# Side-chain replacements in a nanobody against Cadherin-23

Target, a cadherin domain of human Cadherin-23: SPQYQLLTVPEHSPRGTLVGNVTGAVDADEGPNAIVYYFIAAGNEEKNFHLQPDGCLLVLRDLDREREAIFSFIVKASSNRSWTPPRGPSPTLDLVADLTLQEVRVVLEDINDQPPRF

Starting nanobody, numbered sequentially along the chain: QVQLQESGGGLVQPGGSLRLSCAASGFTISDHIMYWVRQAPEKGLEWVSTIFDDGDLTYYKESVKGRFTVSRDNAKNTLYLQMNSLKPEDAAQYYCATELTDSLGYLFPYRGQGTQVTVSS

In silico complex, binder last:
């Protein structure tokens, strides 16, 4: 898989607008049809987005390209066999060593880039 | 302390209805996005429904859309799942769940003990 997944969404999209699907994780013990759920592990502290457990990424707040045009966060895919909090000291997010992690970047499209009309 | 307590499960015939409840304590459900998830025997957890913290946005797994309705009563700090037209494949332990923040700021999923739904002919 790519080092990060790129998604785009227009700025000022309403709350609940679908940005895209975060996919690509496969539970090798259950094959490609295994139920996998997703959550954002880091990078969404201002709660700009919401990630459904099925991988649908939604806009949560009004987003303005002039304030911030690119967002980056880390998603963790979990097997449908567990819903378990991290154990011990704060977990270390290692994108190289942990194949259940995926960086996602969302780029806002400028709605005013449309050509002028006569 | 945080607690989620599900109730309302039971045995129904195919086509029947049940209403599940999830009483929350130790946090205010109107401040959180809440989920229903389920687990059938020897299967993993399956997402069923989401309700956003403002209560106006709801999302459903495709196979339950039109049959299940998630709602909440913020005054009672309680989440509900109305399940109609139940099918044998809906039989599972049902949990309400949310994402909580640990003392270091990391999100983690949290769920209650669950309530059993059995659908038998």
């Amino acid at each position: 898989s790519p080092q990060y997944q790129l998604l785009t969404v227009p700025e000022h999209s309403p709350r609940g607008t679908l940005v895209g699907n975060v996919t690509g994780a496969v539970d090798a013990d259950e094959g490609p049809n295994a139920i996998v759920y997703y959550f954002i592990a880091a990078g969404n502290e201002e709660k700009n987005f919401h990630l459904q457990p099925d991988g649908c990424l939604l806009v949560l707040r009004d987003l303005d390209r002039e304030r911030e045009a690119i967002f980056s966060f880390i998603v963790k895919a979990s097997s449908n066999r567990s819903w378990t909090p991290p154990r011990g000291p704060s977990p270390t997010l290692d994108l190289v060593a942990d194949l259940t992690l995926q960086e996602v970047r969302v780029v806002l499209e400028d709605i005013n880039d449309q050509p002028p009309r006569f | 302390q945080v607690q989620l307590q599900e109730s309302g499960g039971g045995l129904v015939q195919p086509g029947g209805s049940l209403r599940l409840s999830c009483a929350a304590s130790g946090f205010t459900i109107s401040d959180h996005i809440m989920y229903w998830v389920r687990q059938a025997p020897e299967k993993g957890l399956e997402w069923v429904s989401t309700i956003f913290d403002d209560g106006d946005l709801t999302y459903y797994k495709e196979s339950v859309k039109g049959r299940f309705t998630v709602s909440r009563d913020n005054a009672k700090n309680t989440l509900y799942l109305q399940m109609n037209s139940l099918k044998p494949e809906d039989a599972a332990q049902y949990y309400c769940a949310t994402e909580l923040t640990d003392s270091l700021g990391y999100l983690f999923p949290y769920r209650g003990q669950g309530t059993q739904v059995t659908v038998s002919s």

All structures and binding effects described here were predicted by computation, and none was measured in an experiment.

1. The first variant carried L107N, and the predicted verdict was an improved binder. In the binder's CDR3 loop, Leu107 had only grazed target Phe39 and Ile40. Asn107 hydrogen-bonded to the backbone of target Ile40 and lay against Ala41, pairing with it backbone to backbone. This suggested that a small polar group suited the target strand's available backbone. The variant became the current lead.

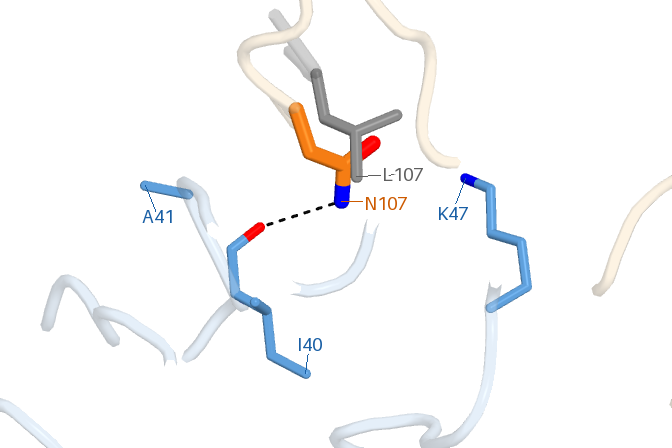
L107N beside target Ile40, Ala41 and Lys47, with the old side chain in gray, the new one in orange and target residues in blue. These views use one predicted model apiece and draw its polar contacts as dashes; some don't hold up in repeat predictions, and the text doesn't count them.

2. With D56S/L104H adopted, the target was predicted to be held more tightly. In CDR2, Asp56 had lacked a stable contact, and Ser56 only brushed target Arg15. In CDR3, position 104 moved from target Pro89 to Ser90, while binder Tyr106 shifted from target Ser90 to Pro91. Neither replacement could be credited alone, and both were carried forward.

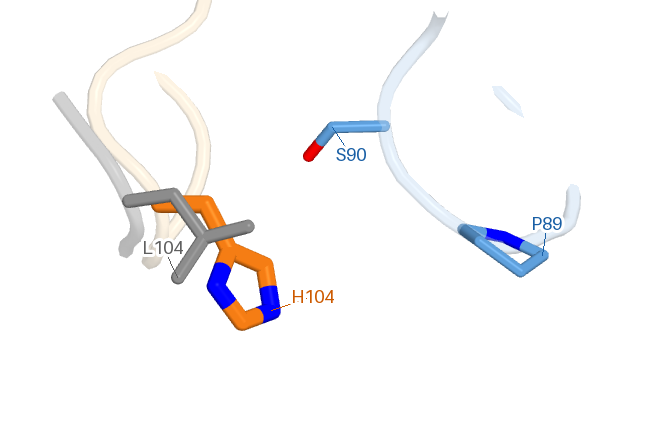
L104H with target Pro89 and Ser90.

3. Relative to the current lead, I33T/P109F made a far poorer predicted binder. In CDR1, the smaller Thr33 kept target His50 but lost Leu60. In CDR3, Phe109 kept target Phe39 and exchanged Trp83 for Tyr37. Binder Leu45 and Ala97 also lost target Trp83, and binder Phe52 lost target Leu58. Reduced hydrophobic packing was a plausible cause, though the pair did not reveal which replacement was responsible.

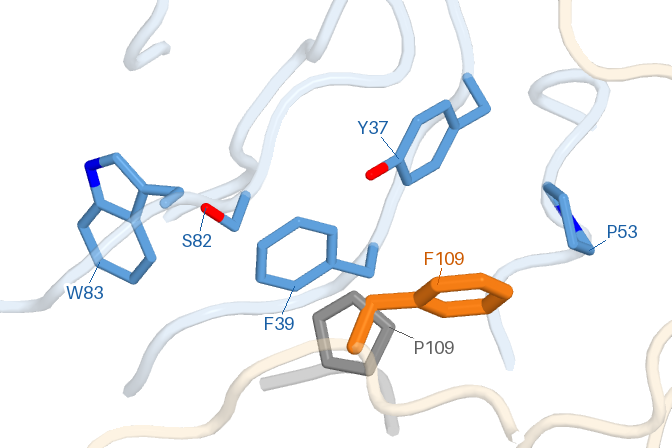
P109F among target Tyr37, Phe39, Pro53 and Trp83.

4. As a result of I33Y/N107V, computed affinity decreased. Binder Tyr33 retained the contacts with target His50 and Leu60. Val107 rested against target Phe39 and Ala41 but made neither of the asparagine's hydrogen bonds. That loss may have outweighed the new contacts of binder Glu99 with target Tyr37 and Phe39, although the bulkier Tyr33 could also have contributed.

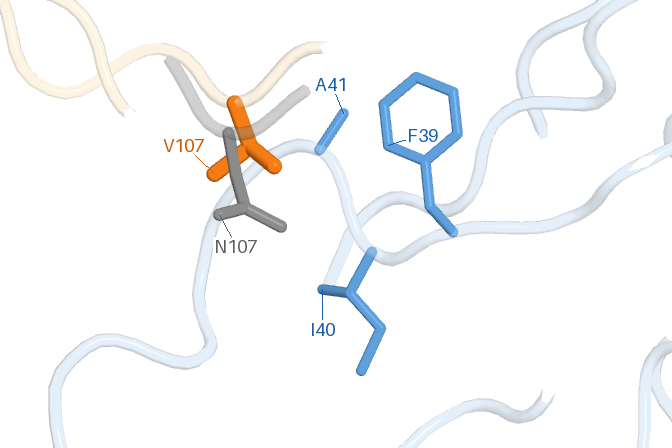
N107V beside target Phe39, Ile40 and Ala41.

5. Following L57Q, the nanobody was expected to bind about as tightly as the current lead. Leu57 in CDR2 had leaned on target Arg15, which Gln57 hardly reached, while binder Phe52 gained target Gly16. The leucine's packing therefore seemed dispensable, but glutamine offered no advantage and was not kept.

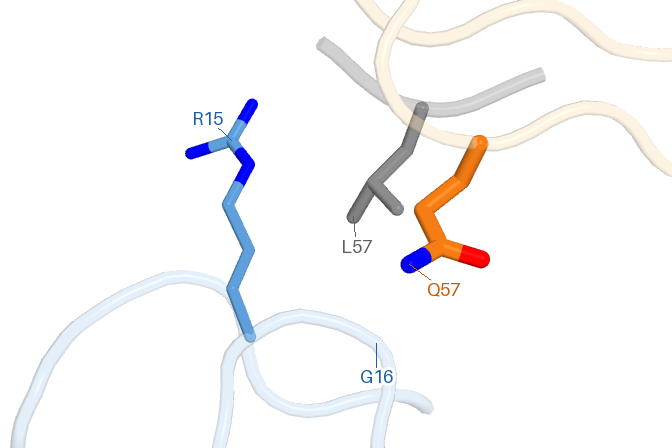
L57Q near target Arg15 and Gly16.

6. D102Q/P109Y gave a worse binder in the model. In CDR3, Gln102 lost the hydrogen bond that Asp102 had made to target Ser90. Tyr109 kept target Phe39 and Trp83, adding Pro53 and a hydrogen bond to the Tyr38 backbone, but binder Ile33 lost target Leu60. Richer contacts at one position did not guarantee a better interface overall.

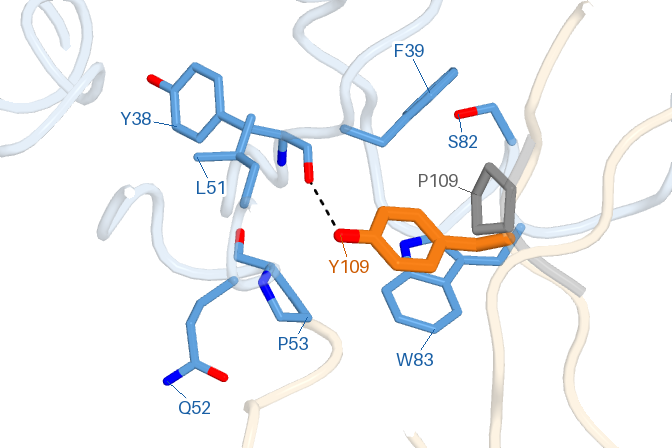
P109Y with target Tyr38, Phe39, Pro53 and Trp83.

7. For the P109A variant, the predicted verdict was an equivalent binder. The pose shifted, and Ala109 left target Phe39 and Trp83 for Pro85 and a backbone hydrogen bond to Arg87. Binder Glu99 gained a salt bridge with target Lys47, while binder Tyr59 lost its bond to target Gly16. These and other exchanges apparently balanced, and the current lead stayed.

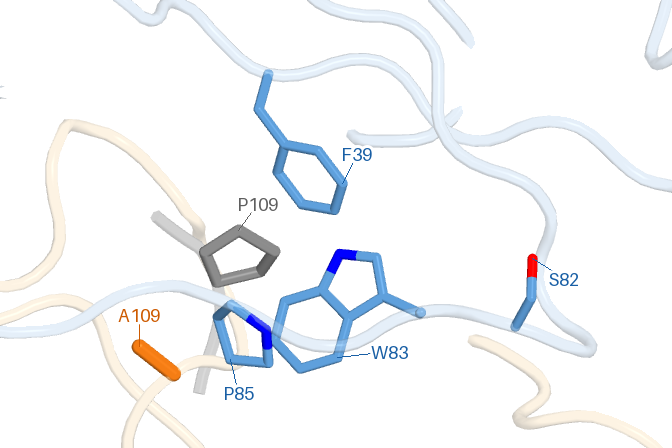
P109A with target Phe39, Trp83 and Pro85.

8. With L57D in place, the target was expected to be held far more weakly. Leu57 had lain against target Arg15, but the variant could not be placed reliably on the target, so no contacts explained the drop. Since glutamine had been tolerated, one possibility was that another negative charge near binder Asp53 and Asp54 disturbed CDR2.

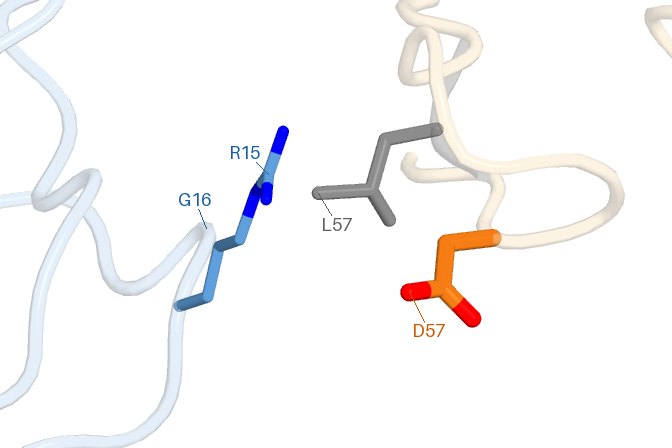
L57D near target Arg15 and Gly16.

9. Compared with the current lead, Y59R/D102R made a far poorer binder in the prediction. Tyr59 in CDR2 had bonded to the backbone of target Gly16 and covered Leu58, while binder Asp102 had bonded to target Ser90. No trustworthy binding arrangement emerged with the two arginines, so the effects of lost contacts and added positive charge could not be separated.

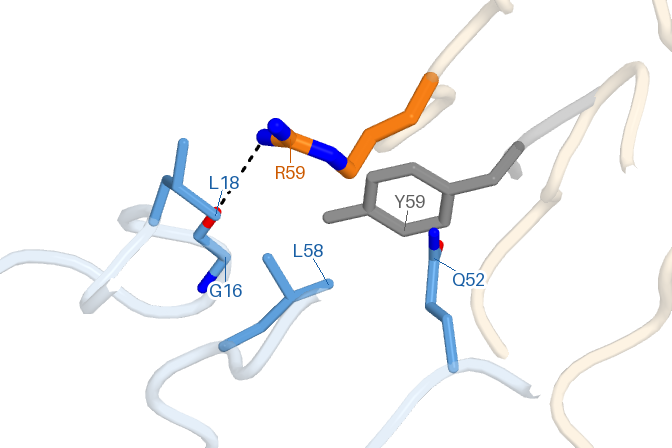
Y59R with target Gly16, Gln52 and Leu58.

10. As a result of D53Q/P109Q, predicted affinity fell sharply. Asp53 in CDR2 had formed a salt bridge with target Arg15, which neutral glutamine could not reproduce. Gln109 only skimmed target Phe39, and both it and binder Ala97 lost target Trp83. The variant thus gave up a charge pair and nonpolar packing together, and either could have been costly.

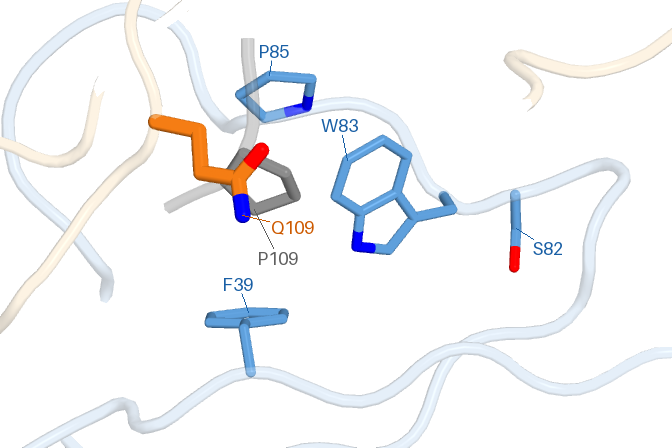
P109Q with target Phe39, Trp83 and Pro85.

11. Following D102N/G105L, the nanobody was predicted to bind less tightly. Asn102 lost the bond to target Ser90, and Leu105, also in CDR3, made only glancing contact with target Ile40, Ala41 and Ala42. The pose moved, separating binder Tyr106 from target Pro91 and Leu93 and breaking the bond from binder Asn107 to target Ile40. Glycine's small size or flexibility may have helped seat its neighbours.

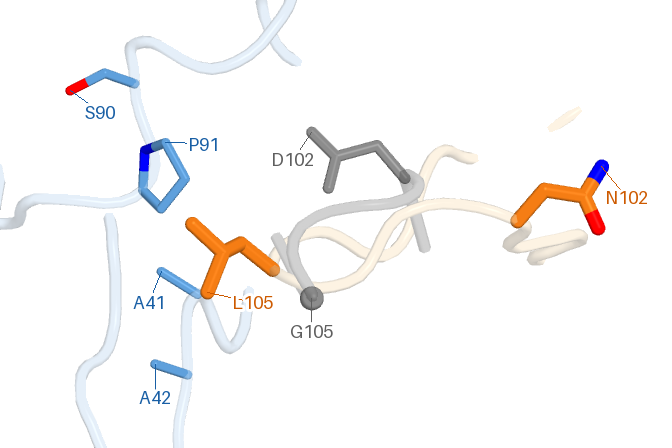
G105L and D102N with target Ala41, Ala42, Ser90 and Pro91.

12. Y59H/D102S produced a worse predicted binder. His59 touched target Gln52 in place of Leu58 and lacked tyrosine's hydrogen bond to the Gly16 backbone. Ser102 scarcely reached target Ser90. Both new side chains could form hydrogen bonds in principle, but they were probably too short to preserve the original ones.

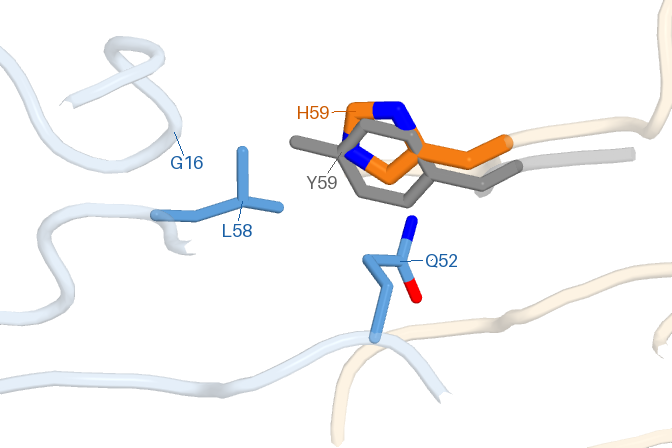
Y59H beside target Gly16, Gln52 and Leu58.

13. For Y59N/N107D, the computed verdict was an impaired binder. Asn59 bonded to target Gln52, abandoning Gly16 and Leu58. Asp107 kept the backbone pairing with target Ala41 but traded the Ile40 hydrogen bond for a salt bridge with Lys47. Binder Thr50 also lost target Gln52. The new polar contacts seemed not to repay those surrendered.

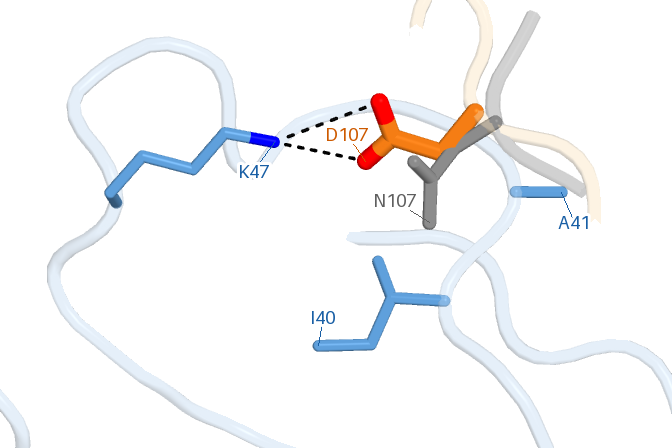
N107D with target Ile40, Ala41 and Lys47.

14. With L57F/P109A introduced, the modelled hold on the target weakened. Phe57 lay against target Gly16 instead of Arg15, and Ala109 kept target Trp83 but lost Phe39. Because P109A alone had changed the outcome little, the cost probably came from the phenylalanine or from the combination.

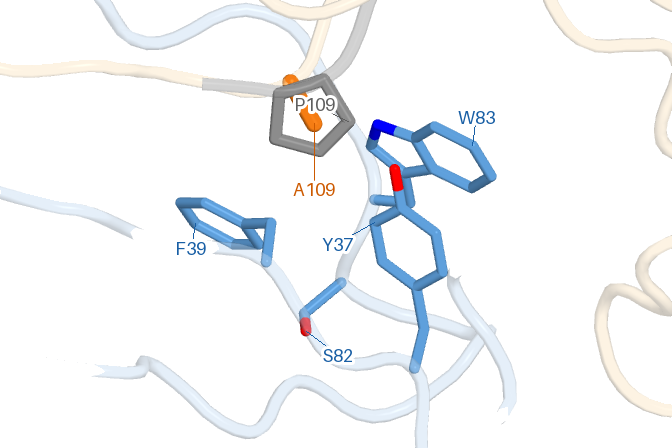
P109A with target Tyr37, Phe39 and Trp83.

15. Relative to the current lead, I33P/F52D made a much poorer predicted binder. Ile33 had contacted target His50 and Leu60, and Phe52 in CDR2 had covered target Arg15, Leu58 and Leu60. The variant's placement was too uncertain to interpret. A charge facing two leucines would plausibly be unfavorable, and proline might also have distorted CDR1.

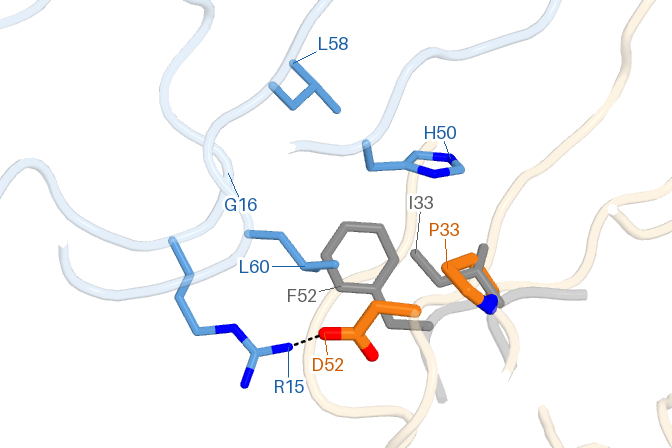
F52D and I33P with target Arg15, His50, Leu58 and Leu60.

16. As a result of Y35N/P109F, computed affinity increased. In CDR1, Asn35 kept target Pro53 but released His50. Phe109 gave up target Trp83 and settled against Tyr37, Phe39 and Pro53. Binder Glu99 gained target Phe39, and binder His104 bonded to the backbone of target Gly88. P109F had fared badly alongside I33T, so keeping Ile33 or making room at position 35 may have mattered. Both replacements entered the current lead.

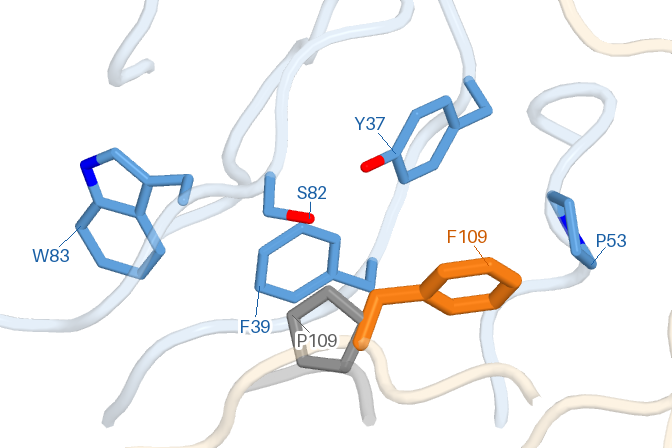
P109F beside target Tyr37, Phe39, Pro53 and Trp83.

17. Following H104W/Y106M, predicted binding was about as tight as in the current lead. Trp104 lay along target Arg87, Gly88 and Pro89 without histidine's hydrogen bond. Met106 lost tyrosine's bond to the target Pro91 backbone but preserved its packing against Ala42, Pro85, Pro91 and Leu93. Filling this nonpolar patch appeared to matter more than the bond. Neither replacement was kept.

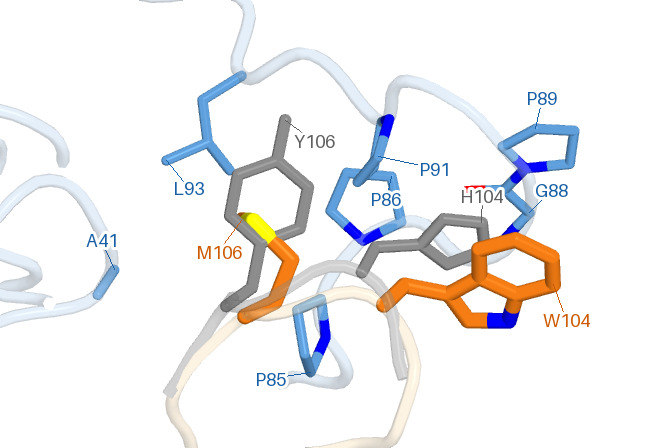
Y106M and H104W with target Pro85, Gly88, Pro89, Pro91 and Leu93.

18. T50Q/H104F gave a far worse binder in the model. In CDR2, the longer Gln50 left target Gln52 to bond with His50, while binder Ile33, Asn35 and Leu45 lost target Leu60, Pro53 and Tyr37, respectively. Phe104 lost the bond to target Gly88 and only grazed Pro91. Since position 104 had tolerated tryptophan, disruption around Gln50 was the likelier cause, though it was not tested alone.

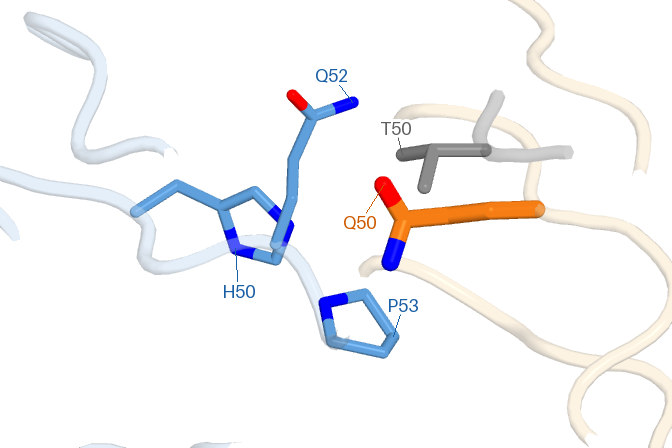
T50Q with target His50, Gln52 and Pro53.

19. For H104S, the predicted verdict was an equivalent binder. Ser104 lost the hydrogen bond to target Gly88 and most of the contact with Pro91, and binder Leu57 slipped off target Arg15. These contacts apparently contributed little, and the current lead was retained.

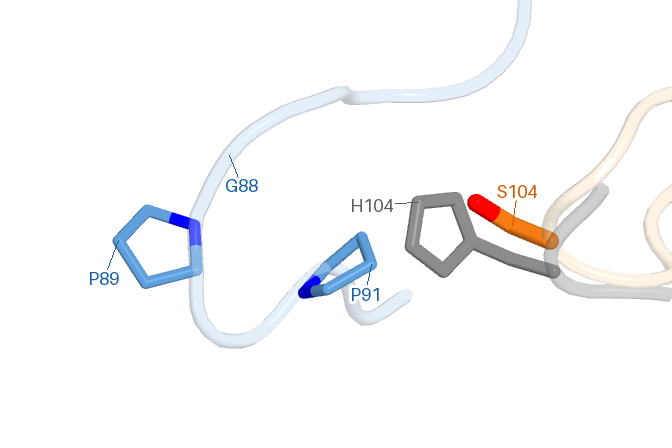
H104S near target Gly88, Pro89 and Pro91.

The best design overall was variant 16, which carried Y35N/D56S/L104H/L107N/P109F. It was predicted to bind far better than the starting nanobody, and its interface was modelled with confidence.

Final sequence: QVQLQESGGGLVQPGGSLRLSCAASGFTISDHIMNWVRQAPEKGLEWVSTIFDDGSLTYYKESVKGRFTVSRDNAKNTLYLQMNSLKPEDAAQYYCATELTDSHGYNFFYRGQGTQVTVSS

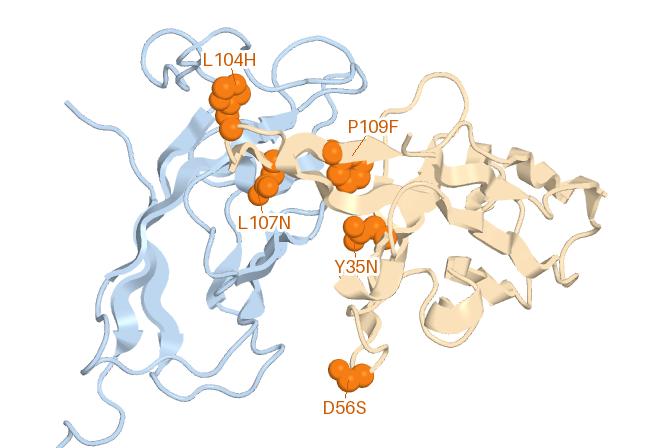
The whole final complex, with the target in pale blue, the binder in pale orange and the side chains that differ from the start as orange spheres.

In CDR3, the predictions favored asparagine at position 107, bonded to the backbone of target Ile40 and Ala41; this was the only replacement shown to help by itself. They also favored Phe109 against target Tyr37, Phe39 and Pro53, when accompanied by the small Asn35 and with Ile33 retained. Position 106 suited a large side chain, tyrosine or methionine, that could cover the target's proline-rich loop.

In CDR1 and CDR2, the favored design placed hydrophobic Ile33 and Phe52 over target Leu60, with Phe52 also covering Leu58. Binder Asp53 and Asp54 formed salt bridges with target Arg15, Tyr59 reached the target Gly16 backbone, and compact Thr50 sat against target Gln52. Framework Leu45 and Trp47 added packing but, like binder Asp54, were never varied. Most of these preferences were inferred from paired replacements.

The predictions argued most directly against aspartate at binder position 57, although glutamine was tolerated there, as were serine and tryptophan at 104. They also disfavored variants that replaced binder Ile33, Phe52, Asp53, Tyr59 or Asn107, or enlarged Thr50 or Gly105. Every pair that replaced Asp102 fared worse too, though that residue was not among the final contacts. New hydrogen bonds or salt bridges generally brought no predicted gain when they displaced established contacts.